The starting design is a 117-residue nanobody (VHH) against putative StAR-related lipid transfer protein 10 from Monocercomonoides exilis. Every structure here is computed rather than measured, so each effect on binding is a prediction.

Target sequence: MLASKSIKMSKEQVSTFPNADELLDRMRKMSEDESLWKKSKTDSGVDIFEGKVSTKYRQFRGVGYVDQPLATMVSVVKDAEKRKQWNEQMMGNEVVEDISEHVKVIHSKFNGGAASNRDFCVFYTDHLSDTEYIDAQTSIIHEKCPVMKGFVRATCLISGTRMIAESPTRTKVFYLGQVDLGGMVPSFVANIVNMKQPLCIARMRDFAMKDAASSSSVPSSASTSPQEEKQNEEK

Starting nanobody: QVQLQESGGGLVQAGGSLRLSCKASGILLELSETTWYRQAPGKERELVALIRGEFTTQTVDSVKGRFTISRDNVQNTVYLEMNNLKPEDTAVYYCNAKPFGTDAEYWGQGTQVTVSS

The two are predicted to dock like this:
Amino acid sequence: MLASKSIKMSKEQVSTFPNADELLDRMRKMSEDESLWKKSKTDSGVDIFEGKVSTKYRQFRGVGYVDQPLATMVSVVKDAEKRKQWNEQMMGNEVVEDISEHVKVIHSKFNGGAASNRDFCVFYTDHLSDTEYIDAQTSIIHEKCPVMKGFVRATCLISGTRMIAESPTRTKVFYLGQVDLGGMVPSFVANIVNMKQPLCIARMRDFAMKDAASSSSVPSSASTSPQEEKQNEEK
Amino acid sequence: QVQLQESGGGLVQAGGSLRLSCKASGILLELSETTWYRQAPGKERELVALIRGEFTTQTVDSVKGRFTISRDNVQNTVYLEMNNLKPEDTAVYYCNAKPFGTDAEYWGQGTQVTVSS
């Protein structure tokens, strides 16, 4: 039984999806277009930007560097067990439709802190080349991802991670989003999202440096050589 | 105040076409999620199509390839182009808008579409 509203989208059958290549192209262009962003500060080695045009939705971009190869950073971002360790606000992340290896519909749940918890239903796509990893996601309606009690359905206009091999041992990382948190959100919470979300780059970096140290004893077939990176790690 | 005004409904023969319009005042549809819903007699209101931002449009399976949603930012109007109409498309069509960054939700009064065989 639905609680109060007579309008419900829980049984909608959606037959169209965003274009994956266009979404990736938009993400790539936004990461590079300095005319969209105004630098706010540098924190924990991450340059933090907000949207140059004031909007009621949240706009943020982080830019940072990690002294690890691209392949290592791709593992840090894509491996679900690793992601749980550095993304502490995530309560759940479920693939609700597996369209292809690189295109999925994902239901993500996040701890709201002082505000109500949030969830997202997103169309997700990624692409990897020798020199670039990029992912992008945007909110969609999906029959297997109805609104649910206990969560405010947030809207991701676009968000993603872009990583570029600066050298064989160094990766440049962009993380950006345009996100409508939904519901009643105090301005100080919204400001925290703008300033704190880009710091996920620092958490990725710190995890990657720690993980490289821990994985020196693992089988080698899927990983870069950790011996050079171990010599550069702090005690 | 915020108003959504639908127009373009009417009676049409099966196979025909209509274009519905949802003109807004008091909010900008380019900064909103805009959704067309429809409700046939005795049925729950169901999503037909939505438009959000620059790249996101979605339609439901029953209207795929026949209906197209679009937005004119200058006229502050969202359209639903309905082609190859079928008797099962008969319903009241409602425009819904949710401005980004708010918890506001606005509805139009609806426009009747009747498709005769």
């Amino acid at each position: 039984m639905l609680a109060s509203k007579s309008i419900k989208m829980s049984k909608e059958q959606v037959s169209t999806f965003p274009n994956a290549d266009e979404l990736l192209d938009r993400m790539r262009k936004m990461s590079e277009d300095e005319s969209l962003w105004k630098k706010s500060k540098t924190d924990s080695g991450v340059d933090i930007f907000e949207g140059k045009v004031s909007t009621k939705y949240r706009q943020f971009r982080g830019v940072g560097y990690v002294d690890q190869p691209l392949a290592t950073m791709v593992s840090v971002v894509k491996d679900a067990e690793k992601r749980k360790q550095w993304n502490e606000q995530m309560m759940g992340n479920e693939v609700v439709e597996d369209i292809s290896e690189h295109v999925k519909v994902i239901h993500s749940k996040f701890n709201g802190g002082a505000a109500s918890n949030r969830d997202f239903c997103v169309f997700y796509t990624d692409h990897l080349s020798d020199t670039e990893y990029i992912d992008a996601q945007t909110s969609i309606i999906h029959e297997k991802c109805p609104v649910m009690k206990g969560f405010v359905r947030a809207t991701c206009l676009i968000s993603g991670t872009r990583m570029i091999a600066e050298s064989p041992t160094r990766t440049k990382v962009f993380y950006l989003g345009q996100v409508d948190l939904g519901g009643m959100v105090p301005s100080f919470v919204a400001n925290i999202v703008n300033m704190k979300q880009p710091l996920c780059i620092a958490r990725m970096r710190d995890f990657a440096m720690k993980d490289a140290a821990s994985s020196s004893s693992v089988p080698s077939s899927a990983s870069t050589s950790p011996q050079e990176e171990k010599q550069n790690e702090e005690k | 105040q915020v108003q959504l005004q639908e127009s373009g409904g009417g009676l049409v023969q099966a196979g025909g076409s209509l274009r519905l319009s949802c003109k807004a005042s008091g909010i900008l549809l380019e900064l909103s999620e805009t959704t067309w819903y429809r409700q046939a007699p005795g049925k729950e209101r169901e999503l037909v199509a939505l438009i959000r931002g620059e790249f996101t449009t979605q339609t439901v399976d029953s209207v795929k390839g026949r209906f197209t949603i679009s937005r004119d930012n200058v006229q502050n109007t969202v359209y639903l182009e309905m082609n190859n109409l079928k008797p099962e498309d008969t319903a009241v069509y409602y425009c819904n808008a949710k401005p980004f960054g708010t918890d506001a939700e606005y509805w139009g009064q609806g426009t009747q579409v009747t498709v005769s065989s």

Numbering runs sequentially along each chain, without an antibody scheme. In the binder's CDR2, Arg52 hydrogen-bonds to the backbone of target Ser139, Phe55 rests on target Arg26, and Gln58 lies against target Val14 and Ile140. Binder Thr59 and Asp61 pair their backbones with target Ser15 and Gln13. In CDR3, Phe100 meets target Tyr57 and Leu157, and the Gly101 backbone bonds to target Asp180. Each design is built from, and compared with, the best so far, called the reference.

Should I expect F100Y to leave binding intact, or change it? Change it, for the better, in the prediction. The binder's new tyrosine lies against target Tyr57 and Leu157 just as phenylalanine does, so the local contacts do not explain the gain. Elsewhere, binder Arg45 and Gln58 pick up hydrogen bonds to the target backbone. This design becomes the reference.

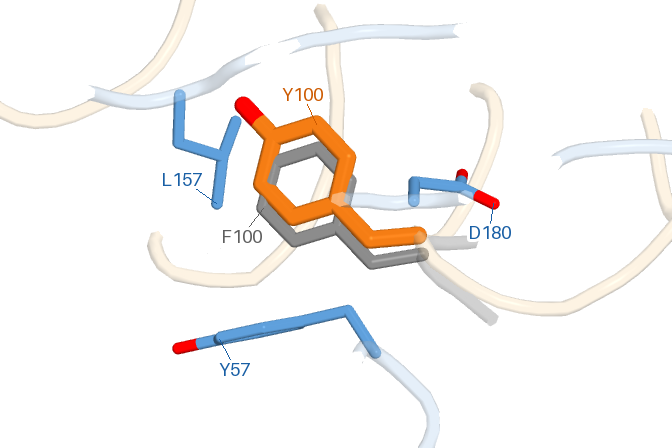
F100Y, with the old side chain in gray, the new one in orange, and target Tyr57, Leu157 and Asp180 in blue. In every panel, a dashed line is a polar contact in that particular model; the text follows the consensus of the predictions, so the two can differ.

I need a binder at least as good as the reference. Does the design with L50Y, T56V and Y100L clear that bar? Yes, and it is predicted to surpass it. Binder Tyr50 keeps the contact with target Ile141, while binder Val56, lacking a hydroxyl, gives up the hydrogen bond to target Thr138. Binder Arg52 now bonds to that threonine and to the backbone of target Cys156. Binder Leu100 holds target Leu157 but leaves Tyr57. No single replacement can take the credit, and all three pass into the reference.

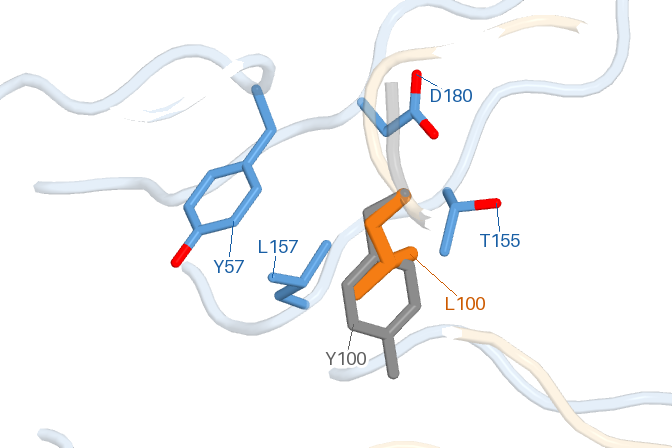
Y100L beside target Tyr57, Thr155, Leu157 and Asp180.

Would Q58V, D103L and E105M together disrupt binding? Yes, predicted binding is severely disrupted, and the design cannot be reliably placed on the target. In the reference, binder Gln58 lies against target Val14, Ile140 and Ile141 and bonds to the Ile141 backbone, whereas binder Asp103 and Glu105 only graze the surface. Losing the glutamine's amide is a plausible cause, but it is not tested alone. None of the three is kept.

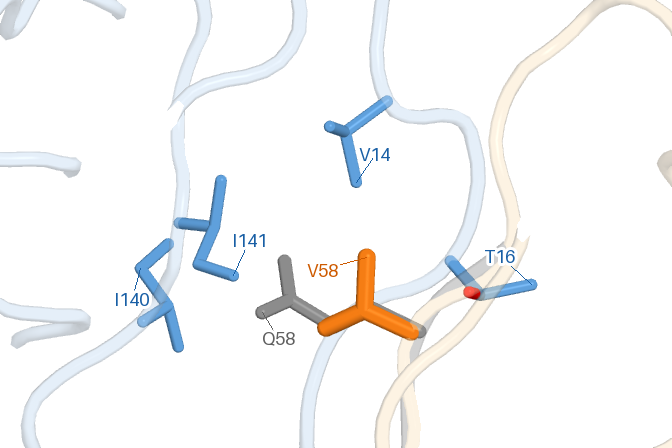
Q58V laid onto the reference pose, near target Val14, Thr16, Ile140 and Ile141.

Is G101H tolerated without loss of affinity? No, much of the predicted affinity is lost, and the reference stands. In CDR3, the backbone bond from Gly101 to target Asp180 gives way to a histidine contact with target Lys56. Glycine's small size or flexibility probably lets the loop make that bond.

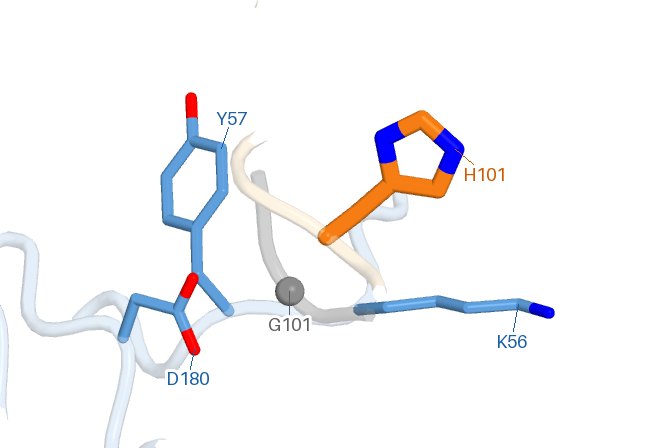
G101H with target Lys56, Tyr57 and Asp180.

Should I expect F55K to alter binding? Yes, and the prediction is far worse, with no dependable pose. Binder Phe55 lies against Glu22 and Arg26 on a target helix. Lysine removes the flat ring and would bring positive charge near that arginine, either of which could hurt. Phenylalanine stays.

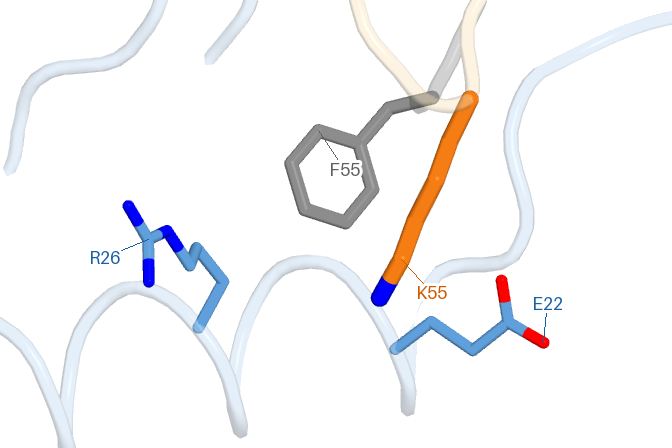
F55K laid onto the reference pose, beside target Glu22 and Arg26.

Is the Y50Q design at least as good as the reference? No, its modelled binding falls short. Both side chains at this CDR2 position touch target Ile141, but a polar amide is probably a poorer partner for isoleucine than an aromatic ring. The backbone of binder Asp61 also loses its bond to target Glu12. Tyrosine is retained.

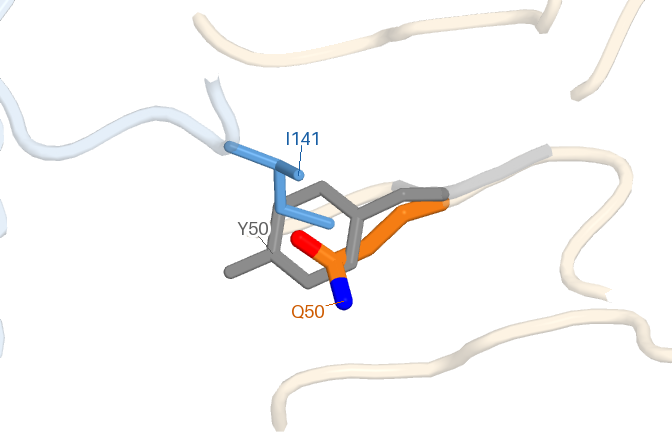
Y50Q next to target Ile141.

Would G101S disrupt binding? Yes, badly, according to the prediction. The binder's backbone bond to target Asp180 disappears again, and the nanobody shifts so that serine meets target Arg153. Binder Tyr50 leaves target Ile141, and binder Arg52 loses its bonds to target Thr138 and Ser139. Even a small side chain seems too much here, so glycine remains.

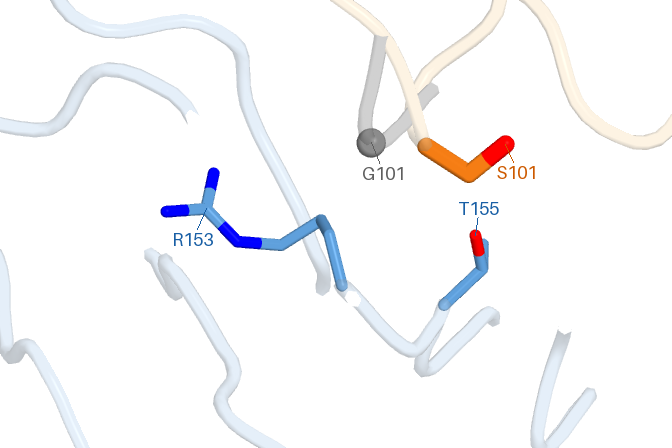
G101S near target Arg153 and Thr155, with the old binder laid onto the new pose.

Can the binder take D103Y without losing affinity? No, computed affinity drops sharply, and no trustworthy pose emerges. Binder Asp103 only brushes target Met184, so its contacts do not explain the loss. A bulky ring might crowd the target or reshape CDR3. The reference is unchanged.

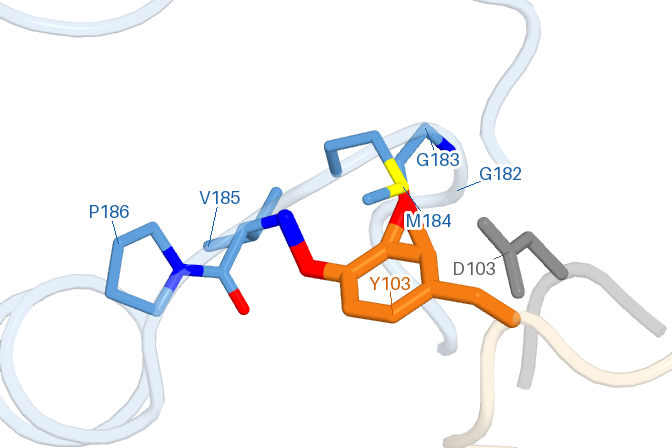
D103Y beside the target stretch from Gly182 to Pro186.

Should I expect R52K to leave binding intact, or change it? Change it, much for the worse, with no convincing placement in the prediction. Binder Arg52 bonds to target Thr138 and the backbones of Ser139 and Cys156, and leans on target Thr155. Lysine keeps the charge but presumably cannot reproduce the spread of hydrogen bonds from arginine's branched tip. Arginine stays.

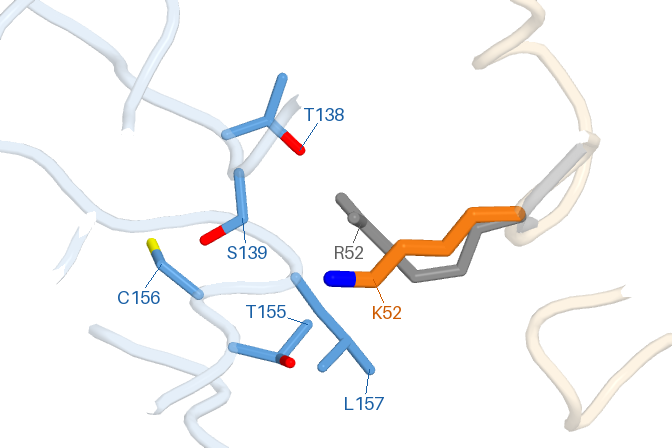
R52K laid onto the reference pose, among target Thr138, Ser139, Thr155, Cys156 and Leu157.

Does K98R clear the bar set by the reference? Yes, its predicted binding surpasses it. Lys98 in the binder's CDR3 makes only glancing contact with target Lys8, and arginine puts its positive charge close to that same lysine. Like charges normally repel, so the contacts leave this gain unexplained. The design becomes the reference.

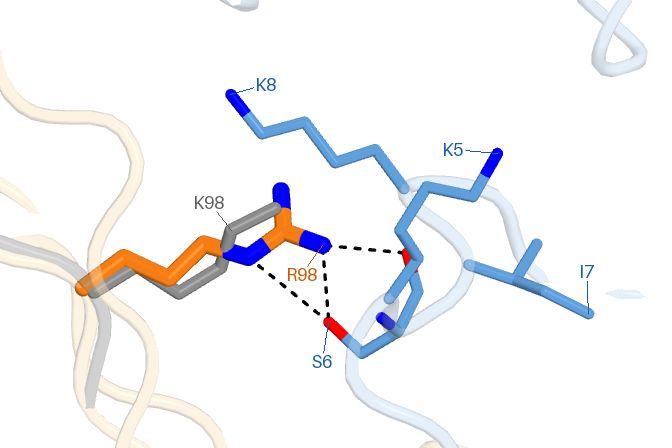
K98R alongside target Lys5, Ser6, Ile7 and Lys8.

Would combining E33T, L100F and E105D disrupt binding? Yes, modelled binding suffers greatly. Binder Thr33, in CDR1, cannot keep glutamate's salt bridge to target Lys8, and binder Asp105 loses a faint contact with the target's N-terminus. Binder Phe100 reaches target Tyr57 as well as Leu157. The pose shifts, and binder Glu44 loses its salt bridge to target Lys11. The lost charge pairs may matter, but the blame cannot be apportioned, and all three replacements are dropped.

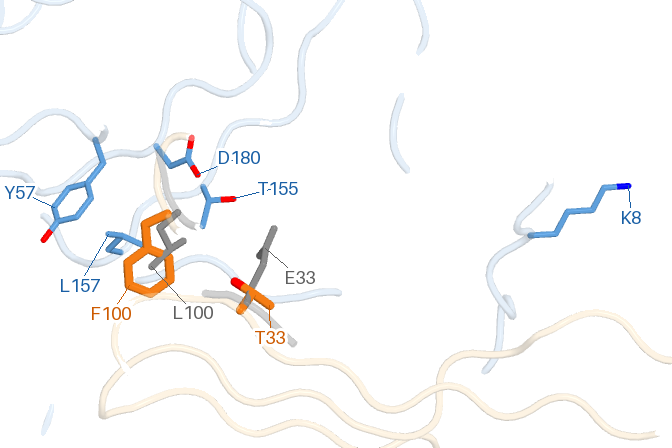
L100F and E33T with target Lys8, Tyr57, Thr155, Leu157 and Asp180.

Is R98F tolerated without loss of affinity? Yes, with predicted affinity about unchanged. The binder's new ring lies along target Lys5, Ser6 and Lys8, and the like-charge pairing is gone. Since phenylalanine matches arginine, and arginine beats lysine, a broad, flat group may count for more than charge here. The reference keeps arginine.

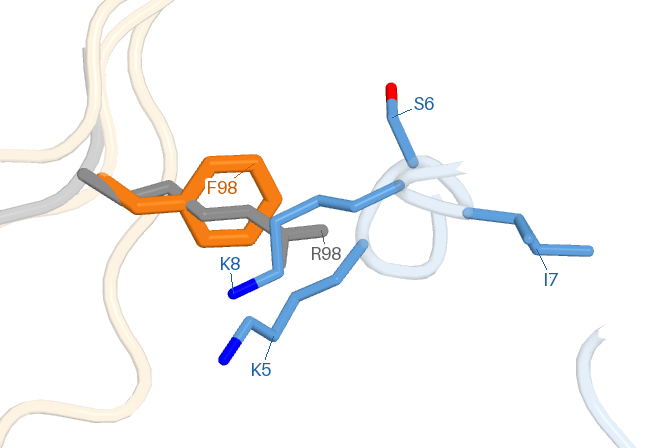
R98F alongside target Lys5, Ser6, Ile7 and Lys8.

Should I expect L100F on its own to change binding? Yes, for the worse, as modelled. Binder Phe100 keeps leucine's contact with target Leu157 and adds one with Tyr57, so more contact need not mean a better design. The contacts do not explain the loss, and ring size alone cannot, since tyrosine also outperforms phenylalanine here. Leucine is kept.

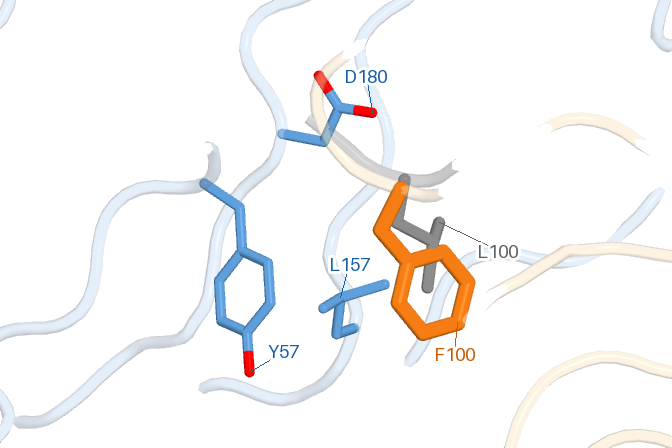
L100F beside target Tyr57, Leu157 and Asp180.

Does the R52I design measure up to the reference? No, its predicted binding falls far short. Binder Ile52 merely skims target Thr155 and Leu157, and the hydrogen bonds to target Thr138, Ser139 and Cys156 are gone. Together with the lysine result, this suggests that the site needs arginine's reach and hydrogen-bonding geometry. The replacement is discarded.

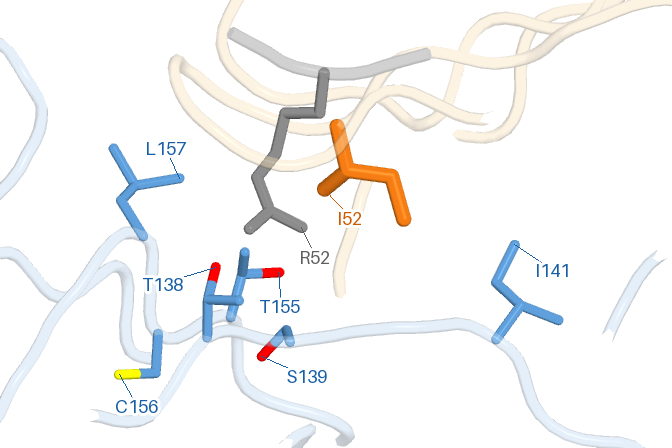
R52I among target Thr138, Ser139, Ile141, Thr155, Cys156 and Leu157.

Which design comes out best overall? The one carrying L50Y, T56V, K98R and F100L relative to the start. It is predicted to bind far better than the starting nanobody, and its interface is modelled with confidence.

Final nanobody: QVQLQESGGGLVQAGGSLRLSCKASGILLELSETTWYRQAPGKERELVAYIRGEFVTQTVDSVKGRFTISRDNVQNTVYLEMNNLKPEDTAVYYCNARPLGTDAEYWGQGTQVTVSS

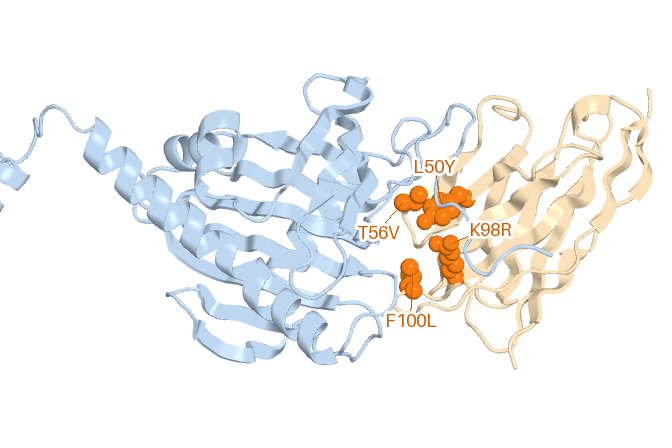
The whole final complex, with the target in pale blue, the binder in pale orange, and side chains that differ from the start as orange spheres.

What does this target want from a binder? The predictions favor a CDR2 that combines hydrogen bonding with aromatic contact: arginine at 52 for target Thr138 and the nearby strand backbones, phenylalanine at 55 against helical Glu22 and Arg26, and tyrosine over glutamine at 50 against target Ile141. Binder Gln58 and the Glu33 salt bridge look worth keeping, though each is changed only alongside other residues. The backbone pairing of binder Thr59 and Asp61 with the target is present in both the starting and final designs.

In CDR3, the predictions favor glycine at 101, with its backbone bond to target Asp180, and leucine or tyrosine over phenylalanine at 100, against target Leu157. At binder position 98, arginine and phenylalanine serve about equally. The predictions argue against adding a side chain at 101, placing tyrosine at 103 or lysine at 55, and assuming that lysine can stand in for arginine at 52.